The target was a DUF2577 family protein.

Target sequence: MNERNTGVHNLISAIRSATKERPLGIHIASVVDVAPIKLVANDMDVELDGSDAIINPDLLERVEYGQITIEGGTTQNMTMTLDSRLNIGDEVLVISNTDTADFYVVAKMTGGG

Starting minibinder sequence: SPYARPLADALEVYVRVDGERLRLIVPLRVLDRRDRVTLRAEDGRRIRLPPGALARARAAARAQ

A model of the two together, with the target as the first chain:
């Protein structure tokens, strides 16, 4: 065995060690239901819901607060309900810790649109 | 006249819905690309904004 082959094995081992220390899974999941949200990861045989995964709140229905003045009236407090960005058939980026099965829904993939 | 203008940590938005002029003060973080926004005033009035109204108001404010 020559030293050049030994050096390549050492490099490969170092790369494998570095990637094992950050065991993140990256998945694309499809939205299969929206009330409540259910996802199916394309590379897994399991559904995920809001109890199984942390979903970026910017993807979900949001309630925000502000003020409104309607013509002829006084300024009032108001609530704003902003619709969920997720629809059945949408795809989302999911990051997981493969050791703990923690799942994070990060972004909507929507084909560049 | 401007469709919206920025304040320190909010946006002042003017919009007309069903013939009524509305003045809204909203947090800057609501200016995402949502298609439907429903407002509920303290007096119980419910108002649906036209699709994309906040996004258009933000764009108008940036053009100023």
């Amino acid at each position: 065995m020559n030293e050049r082959n030994t050096g390549v094995h050492n490099l490969i081992s170092a790369i494998r060690s570095a990637t094992k220390e950050r065991p993140l899974g990256i998945h694309i999941a499809s939205v299969v239901d929206v009330a409540p949200i259910k996802l199916v990861a394309n590379d897994m045989d399991v559904e995920l819901d809001g109890s199984d995964a942390i979903i970026n709140p910017d993807l979900l229905e949001r309630v925000e607060y502000g003020q409104i003045t309607i013509e002829g009236g006084t300024t009032q407090n108001m609530t704003m309900t902003l619709d969920s960005r997720l629809n059945i058939g949408d795809e989302v980026l999911v990051i997981s810790n493969t050791d703990t099965a923690d799942f994070y829904v990060v972004a909507k993939m929507t084909g560049g649109g | 006249s401007p469709y919206a203008r920025p304040l320190a940590d909010a946006l002042e938005v003017y919009v007309r819905v069903d013939g009524e002029r509305l003045r809204l003060i909203v947090p800057l973080r609501v200016l995402d690309r949502r298609d439907r926004v429903t407002l509920r005033a303290e007096d119980g009035r419910r108002i649906r904004l036209p699709p994309g109204a906040l996004a258009r108001a933000r764009a108008a404010a940036r053009a100023q």

All structures and changes in binding described here were computed from predicted interfaces, and none was measured.

The first trial made Glu20Asp/Val26Ala in the starting design, which served as the template. Binder Glu20 only grazed target Ile70 and Glu71, while Val26 rested against target Met80. The predicted effect was negative. The binder settled in a different pose, with neither new residue in steady contact. Trimming the valine may have removed useful hydrophobic packing, though the mutations were not tested separately.

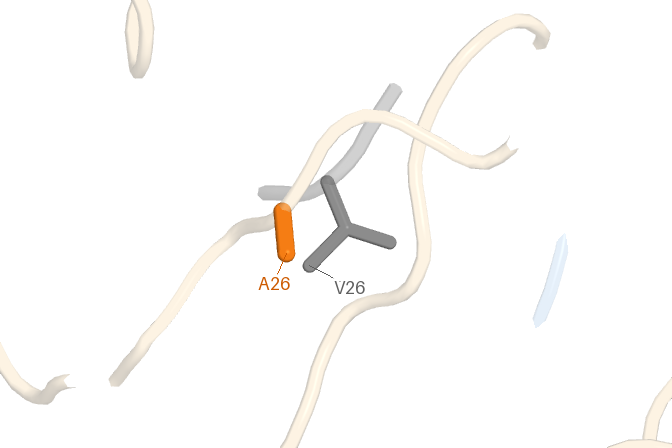
Val26Ala, with the old binder laid onto the new pose, the old side chain gray and the new one orange; target residues, blue in other close-ups, are too distant to be drawn. Here and below, any dashes link polar atoms that lie close in one sampled model; only those that persist from model to model count as bonds in the text.

Trial 2 introduced Arg21Tyr/Ile25Ser/Arg34Asn. Binder Arg21 and Ile25 paired with the backbone of target Glu71 and Gln67, and Arg34 reached target Asp58, Leu60, Leu82, Asp83 and Arg85. The combination was predicted to be harmless but no improvement, and the template stayed. Backbone pairing survived, Asn34 lost touch with the target, and binder Arg23 gained hydrogen bonds to target Thr69 and Thr75. Those bonds, or relief of the repulsion between Arg34 and target Arg62, may have offset the losses.

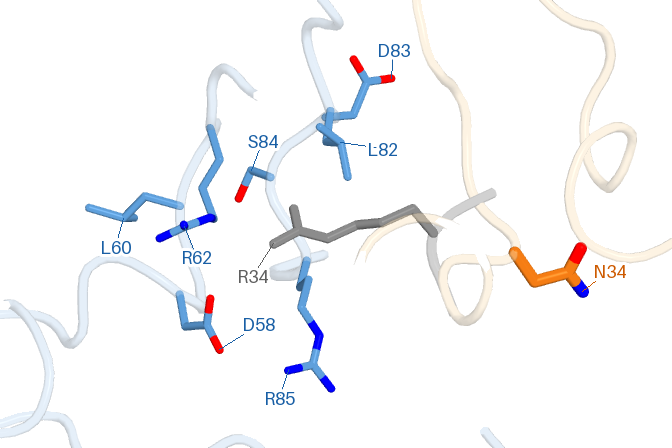
Arg34Asn near target Asp58, Leu60, Arg62, Leu82, Asp83 and Arg85.

In trial 3, Leu22Val/Glu42Val replaced a leucine lying against target Ile68 and Ile70 and a glutamate that engaged target Gln76 and Asn77. This variant was expected to be a weaker binder. Val22 no longer reached Ile70, and Val42 kept only its backbone hydrogen bonds. Valine may simply have been too short at position 22, although either mutation could have contributed.

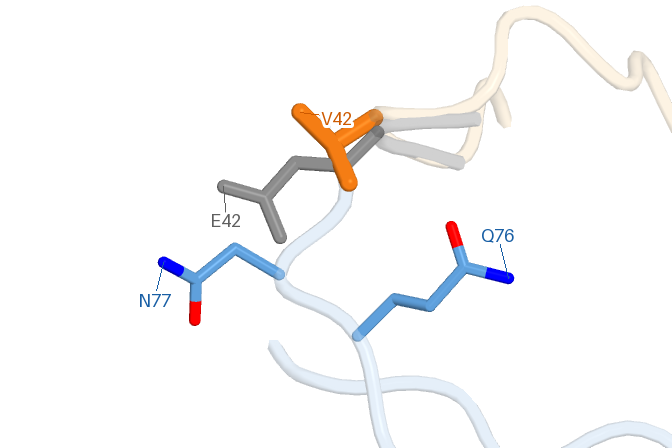
Glu42Val beside target Gln76 and Asn77.

Trial 4, Leu22Pro/Arg40Tyr, changed the same leucine along with an arginine whose backbone paired with target Thr79. The pair was predicted to be harmful. The pose changed, and neither position held a steady contact. Proline lacks an amide hydrogen and fits poorly within a strand, so it plausibly distorted this edge of the binder.

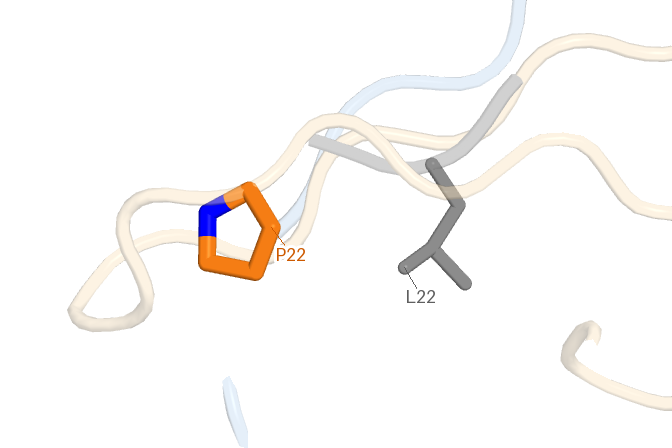
Leu22Pro, with the old binder laid onto the new pose and no target residue near enough to draw.

Glu20Leu/Val30Asp/Leu39Gln followed in trial 5. Binder Glu20 was peripheral, whereas helical Val30 touched target Glu64, Met80 and Leu82, and strand residue Leu39 lay on target Met78 and Met80. The predicted effect was neutral, and the template was retained. The binder had docked differently, with Asp30 and Gln39 disengaged and Leu20 brushing target Leu82. The result therefore said little about whether the original interface could accept polar residues there.

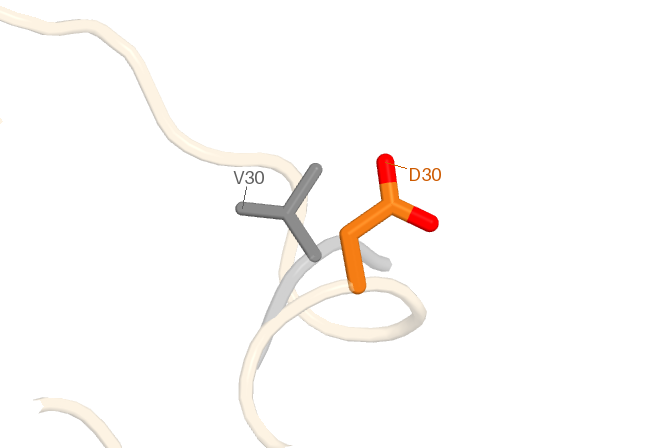
Val30Asp, with the old binder superimposed on the new pose and no target residue within drawing range.

Trial 6 combined Leu22Phe/Pro27Gly/Leu39Phe. The leucines covered the target's isoleucine and methionine pairs, and binder Pro27 lightly touched target Tyr65. The predicted effect was strongly negative. No reliable pose emerged, so there were no new contacts to interpret. The rings may have been too bulky, or glycine may have loosened the strand.

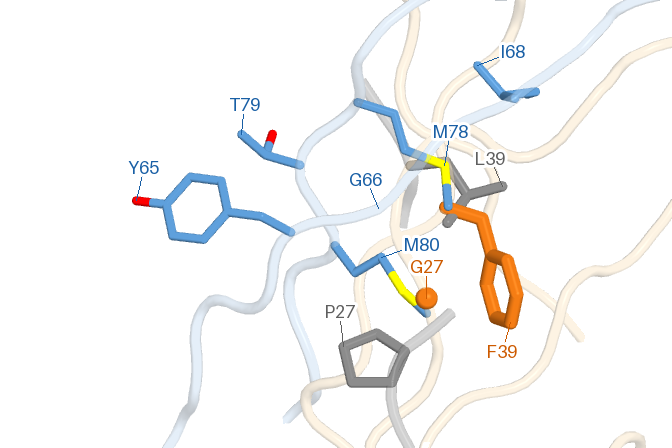
Leu39Phe and Pro27Gly, laid onto the template's pose, near target Tyr65, Ile68, Met78 and Met80.

In trial 7, the mutations were Ala41Phe/Asp43Gln. Binder Ala41 sat just within reach of target Ile68, Gln76, Asn77 and Met78, and Asp43 hydrogen-bonded to that glutamine. A weaker binder was expected. Phe41 did pack against target Ile68, Ile70 and Met78, but Gln43 let go, and binder Glu42 lost its bonds to the backbone of target Asn77. The added packing apparently did not pay for disturbing the loop's polar contacts.

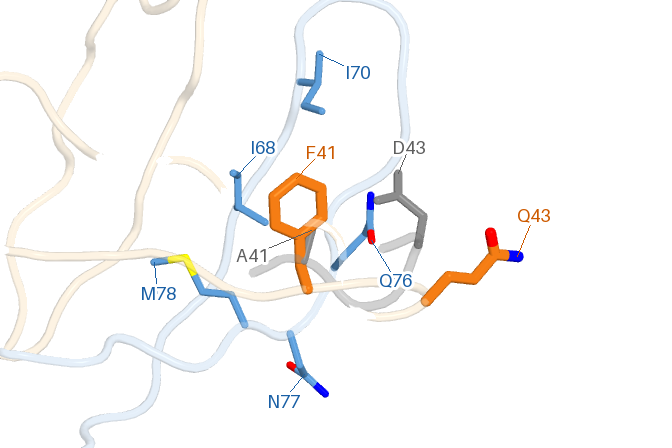
Ala41Phe and Asp43Gln with target Ile68, Ile70, Gln76, Asn77 and Met78.

Trial 8, Arg23Ile/Ala41Gln/Asp43Leu, altered those two positions again, plus an arginine paired through its backbone with target Thr69. It was predicted to be very harmful, and the binder could not be placed with confidence. As in the preceding trial, crowding at position 41 or loss of the aspartate was a plausible cause.

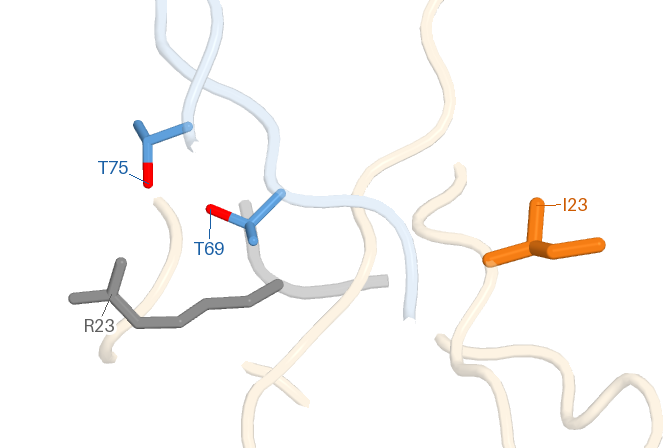
Arg23Ile, laid onto the template's pose, beside target Thr69 and Thr75.

Trial 9 tested Glu20Ala/Arg23Ala/Glu42Gln, at binder positions that respectively skimmed target Ile70 and Glu71, paired with Thr69, and bonded to Gln76 and Asn77. Predicted binding was essentially unchanged, so the template stood. The backbone bonds persisted, and binder Arg21 gained a salt bridge to target Glu71. Gln42 gave up the same contacts that Val42 had, which hinted that Leu22Val was the costlier mutation in trial 3.

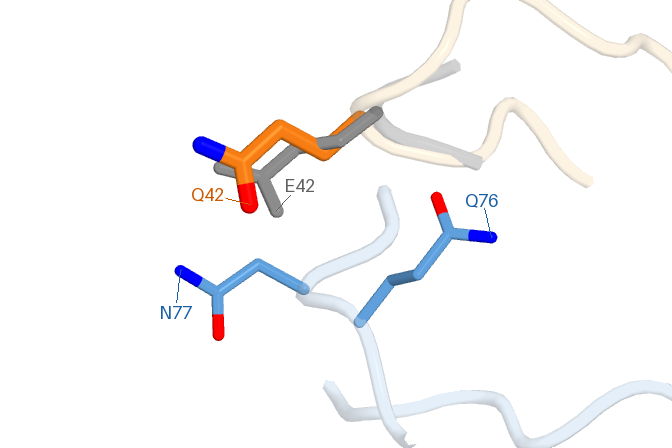
Glu42Gln next to target Gln76 and Asn77.

Trial 10 brought in Arg33His/Asp35Lys/Val37Ile. Binder loop residues Arg33 and Asp35 had no steady partner, while Val37 leaned on target Met80 and Leu82. The predicted effect was positive, and this variant became the template. His33 packed against target Leu82 and bonded to the backbone of Asp83. Lys35 lay along target Asp83 and hydrogen-bonded to Asn87 and the Ser84 backbone, while Ile37 kept the valine's partners. Binder Arg34 lost its bonds to target Asp58 and Leu60. The newly engaged loop probably outweighed that loss, though the larger isoleucine could also have helped.

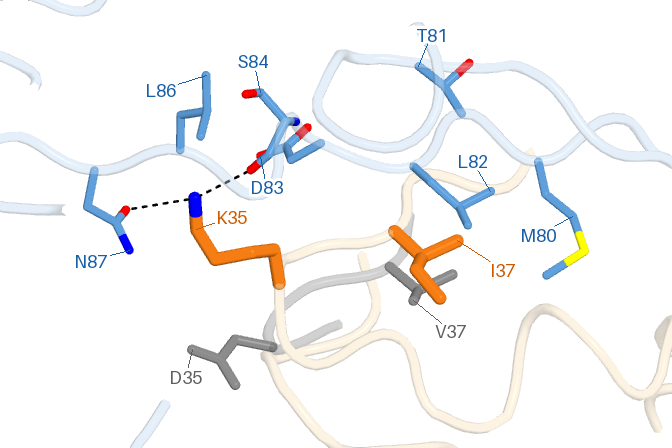
Val37Ile and Asp35Lys with target Met80, Leu82, Asp83, Ser84 and Asn87.

Trial 11 applied Glu20Tyr/Arg40Ile/Leu54Ser to the new template. Binder Glu20 lay at the rim, Arg40 paired with target Thr79, and Leu54, in the second helix, scarcely reached target Met80. The variant was expected to be a much weaker binder. With no dependable pose, contacts could not explain why. One possibility was that serine removed hydrophobic support from the binder's own fold.

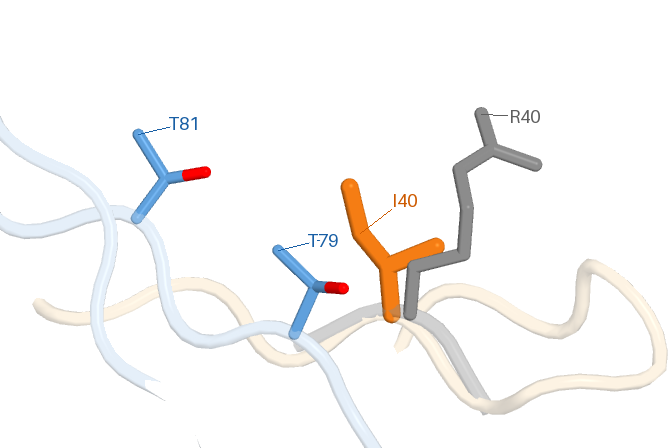
Arg40Ile beside target Thr79 and Thr81.

Arg36Pro/Arg40Thr made up trial 12. Binder Arg36 met target Asp83 through packing, backbone bonding and a salt bridge, and Arg40 paired with target Thr79. These mutations were predicted to be helpful, and both were carried into the template. Pro36 kept the packing and the backbone bond, presumably through its carbonyl, and binder Arg48 took over the salt bridge. Thr40 preserved the strand pairing. Proline may have stiffened the loop, and threonine generally suits strands, but their contributions could not be separated.

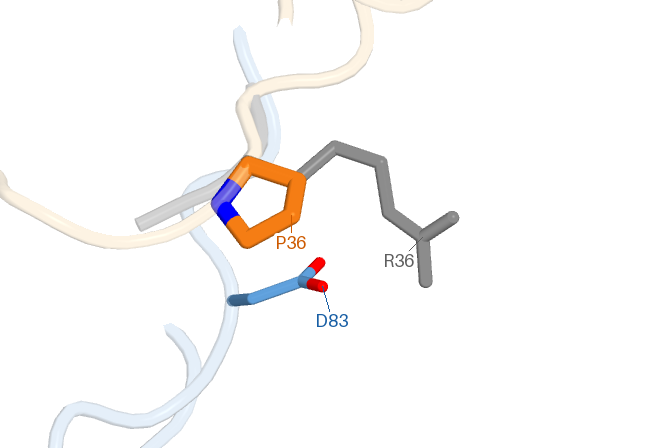
Arg36Pro beside target Asp83.

Trial 13 was Arg5Tyr/Leu39Arg/Glu42Leu. Binder Arg5 made no lasting contact, Leu39 covered target Met78 and Met80, and Glu42 bonded to target Gln76 and Asn77. The set was predicted to be severely harmful, and it yielded no trustworthy pose. Forcing a charge against the methionines was the likeliest problem, although the glutamate's polar side chain was lost too.

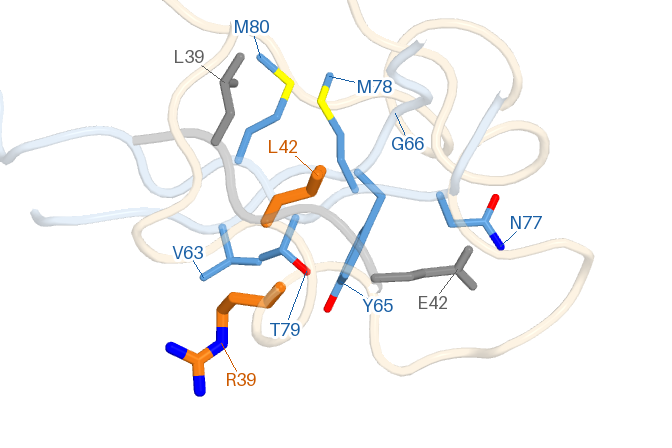
Glu42Leu and Leu39Arg, laid onto the template's pose, near target Tyr65, Asn77, Met78 and Met80.

In trial 14, Arg29Lys/His33Tyr replaced an arginine that packed and formed a salt bridge with target Glu64, and the histidine against target Leu82 and Asp83. Here the predicted effect was negative. Lys29 bridged to target Asp58 and Glu64, Tyr33 added packing on target Arg85, and binder Tyr3 joined the interface. However, binder Lys35 and Pro36 lost their hold on target Asp83, suggesting that the seating of this loop mattered more than the extra contacts.

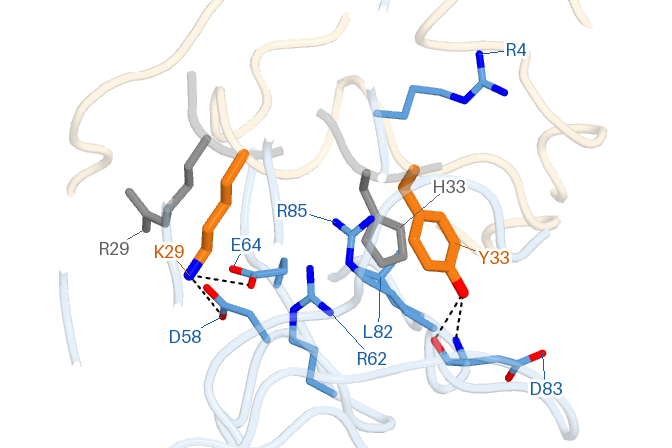
His33Tyr and Arg29Lys with target Asp58, Glu64, Leu82, Asp83 and Arg85.

Trial 15 made Thr38Lys/Leu39His, where the threonine paired with target Thr81 and the leucine spanned target Met78 and Met80. A far weaker binder was expected. Lys38 kept the backbone pairing, but His39 reached only Met78. Binder Asp43 also loosened its grip on target Gln76, and binder Arg48 lost its salt bridge. A polar ring was probably a poor substitute for leucine on this hydrophobic patch.

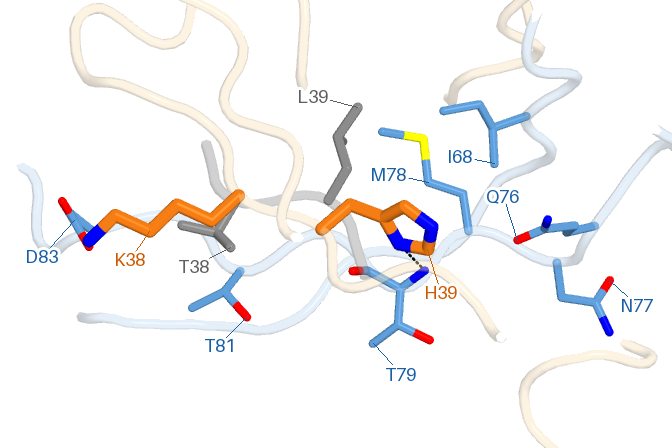
Leu39His and Thr38Lys near target Ile68, Gln76, Met78, Thr79, Thr81 and Asp83.

Trial 16 introduced Arg5Thr/Arg21Tyr/Ala41Ser. Binder Arg5 had no steady partner, Arg21 paired with target Glu71, and Ala41 grazed target Ile68 and Gln76 through Met78. The mutations were predicted to be harmless but offered no gain and were not kept. Tyr21 retained the pairing and packed against Glu71, Thr5 stayed disengaged, and Ser41 behaved like alanine. Serine was presumably small enough to leave the adjoining loop undisturbed.

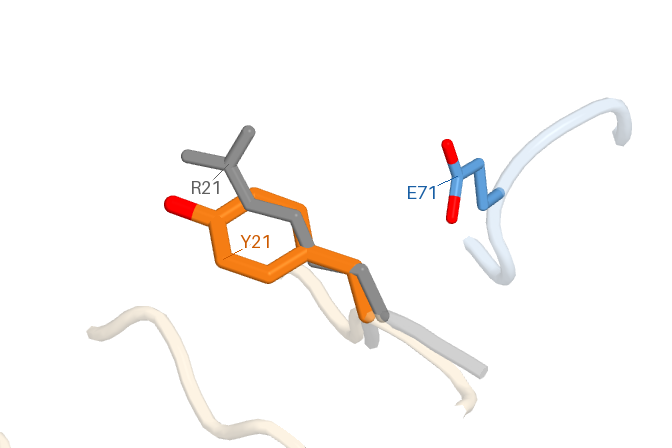
Arg21Tyr beside target Glu71.

In trial 17, Leu22Glu/Arg29Asn/Ile37Tyr changed the binder's contacts with target Ile70, with Glu64, and with Met80 and Leu82, respectively. The predicted effect was sharply negative, and no pose could be assigned confidently. Charge against a hydrophobic residue, a missing salt bridge and an oversized ring were all plausible causes.

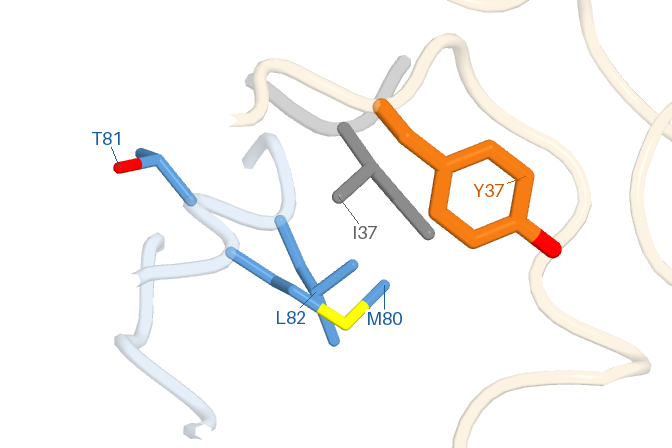
Ile37Tyr with target Met80, Thr81 and Leu82.

The best design overall was the template from trial 12, carrying Arg33His/Asp35Lys/Arg36Pro/Val37Ile/Arg40Thr. It was expected to be a far stronger binder than the starting design, and its interface was predicted with confidence.

Final sequence: SPYARPLADALEVYVRVDGERLRLIVPLRVLDHRKPITLTAEDGRRIRLPPGALARARAAARAQ

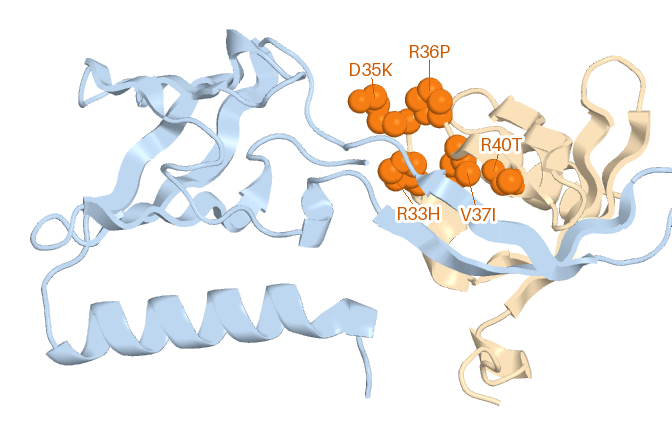
The whole final complex, with the target pale blue, the binder pale orange and the side chains that differ from the start as orange spheres.

The predictions favored a binder that paired its backbone with two target strands: binder positions 21, 23 and 25 along target Glu71, Thr69 and Gln67, and positions 38, 40 and 42 along target Thr81, Thr79 and Asn77. Several of these positions accepted other side chains. The hydrophobic face appeared more selective, favoring medium-sized aliphatic residues, with binder Leu22, Leu24, Val26, Val30, Ile37 and Leu39 covering target Ile68, Ile70, Met78, Met80 and Leu82.

Around that face, the favored design set a His33, Lys35 and Pro36 loop against target Asp83 and its neighbors, offered Arg29 and Arg48 to target Glu64 and Asp83, and kept position 41 small, with Asp43 bonded to target Gln76. The predictions went against combinations that shortened the aliphatic side chains, put proline at position 22, enlarged position 41 or pulled the loop off target Asp83. Variants with aromatic, polar or charged residues on the hydrophobic face were either expected to bind more weakly or left this pose altogether.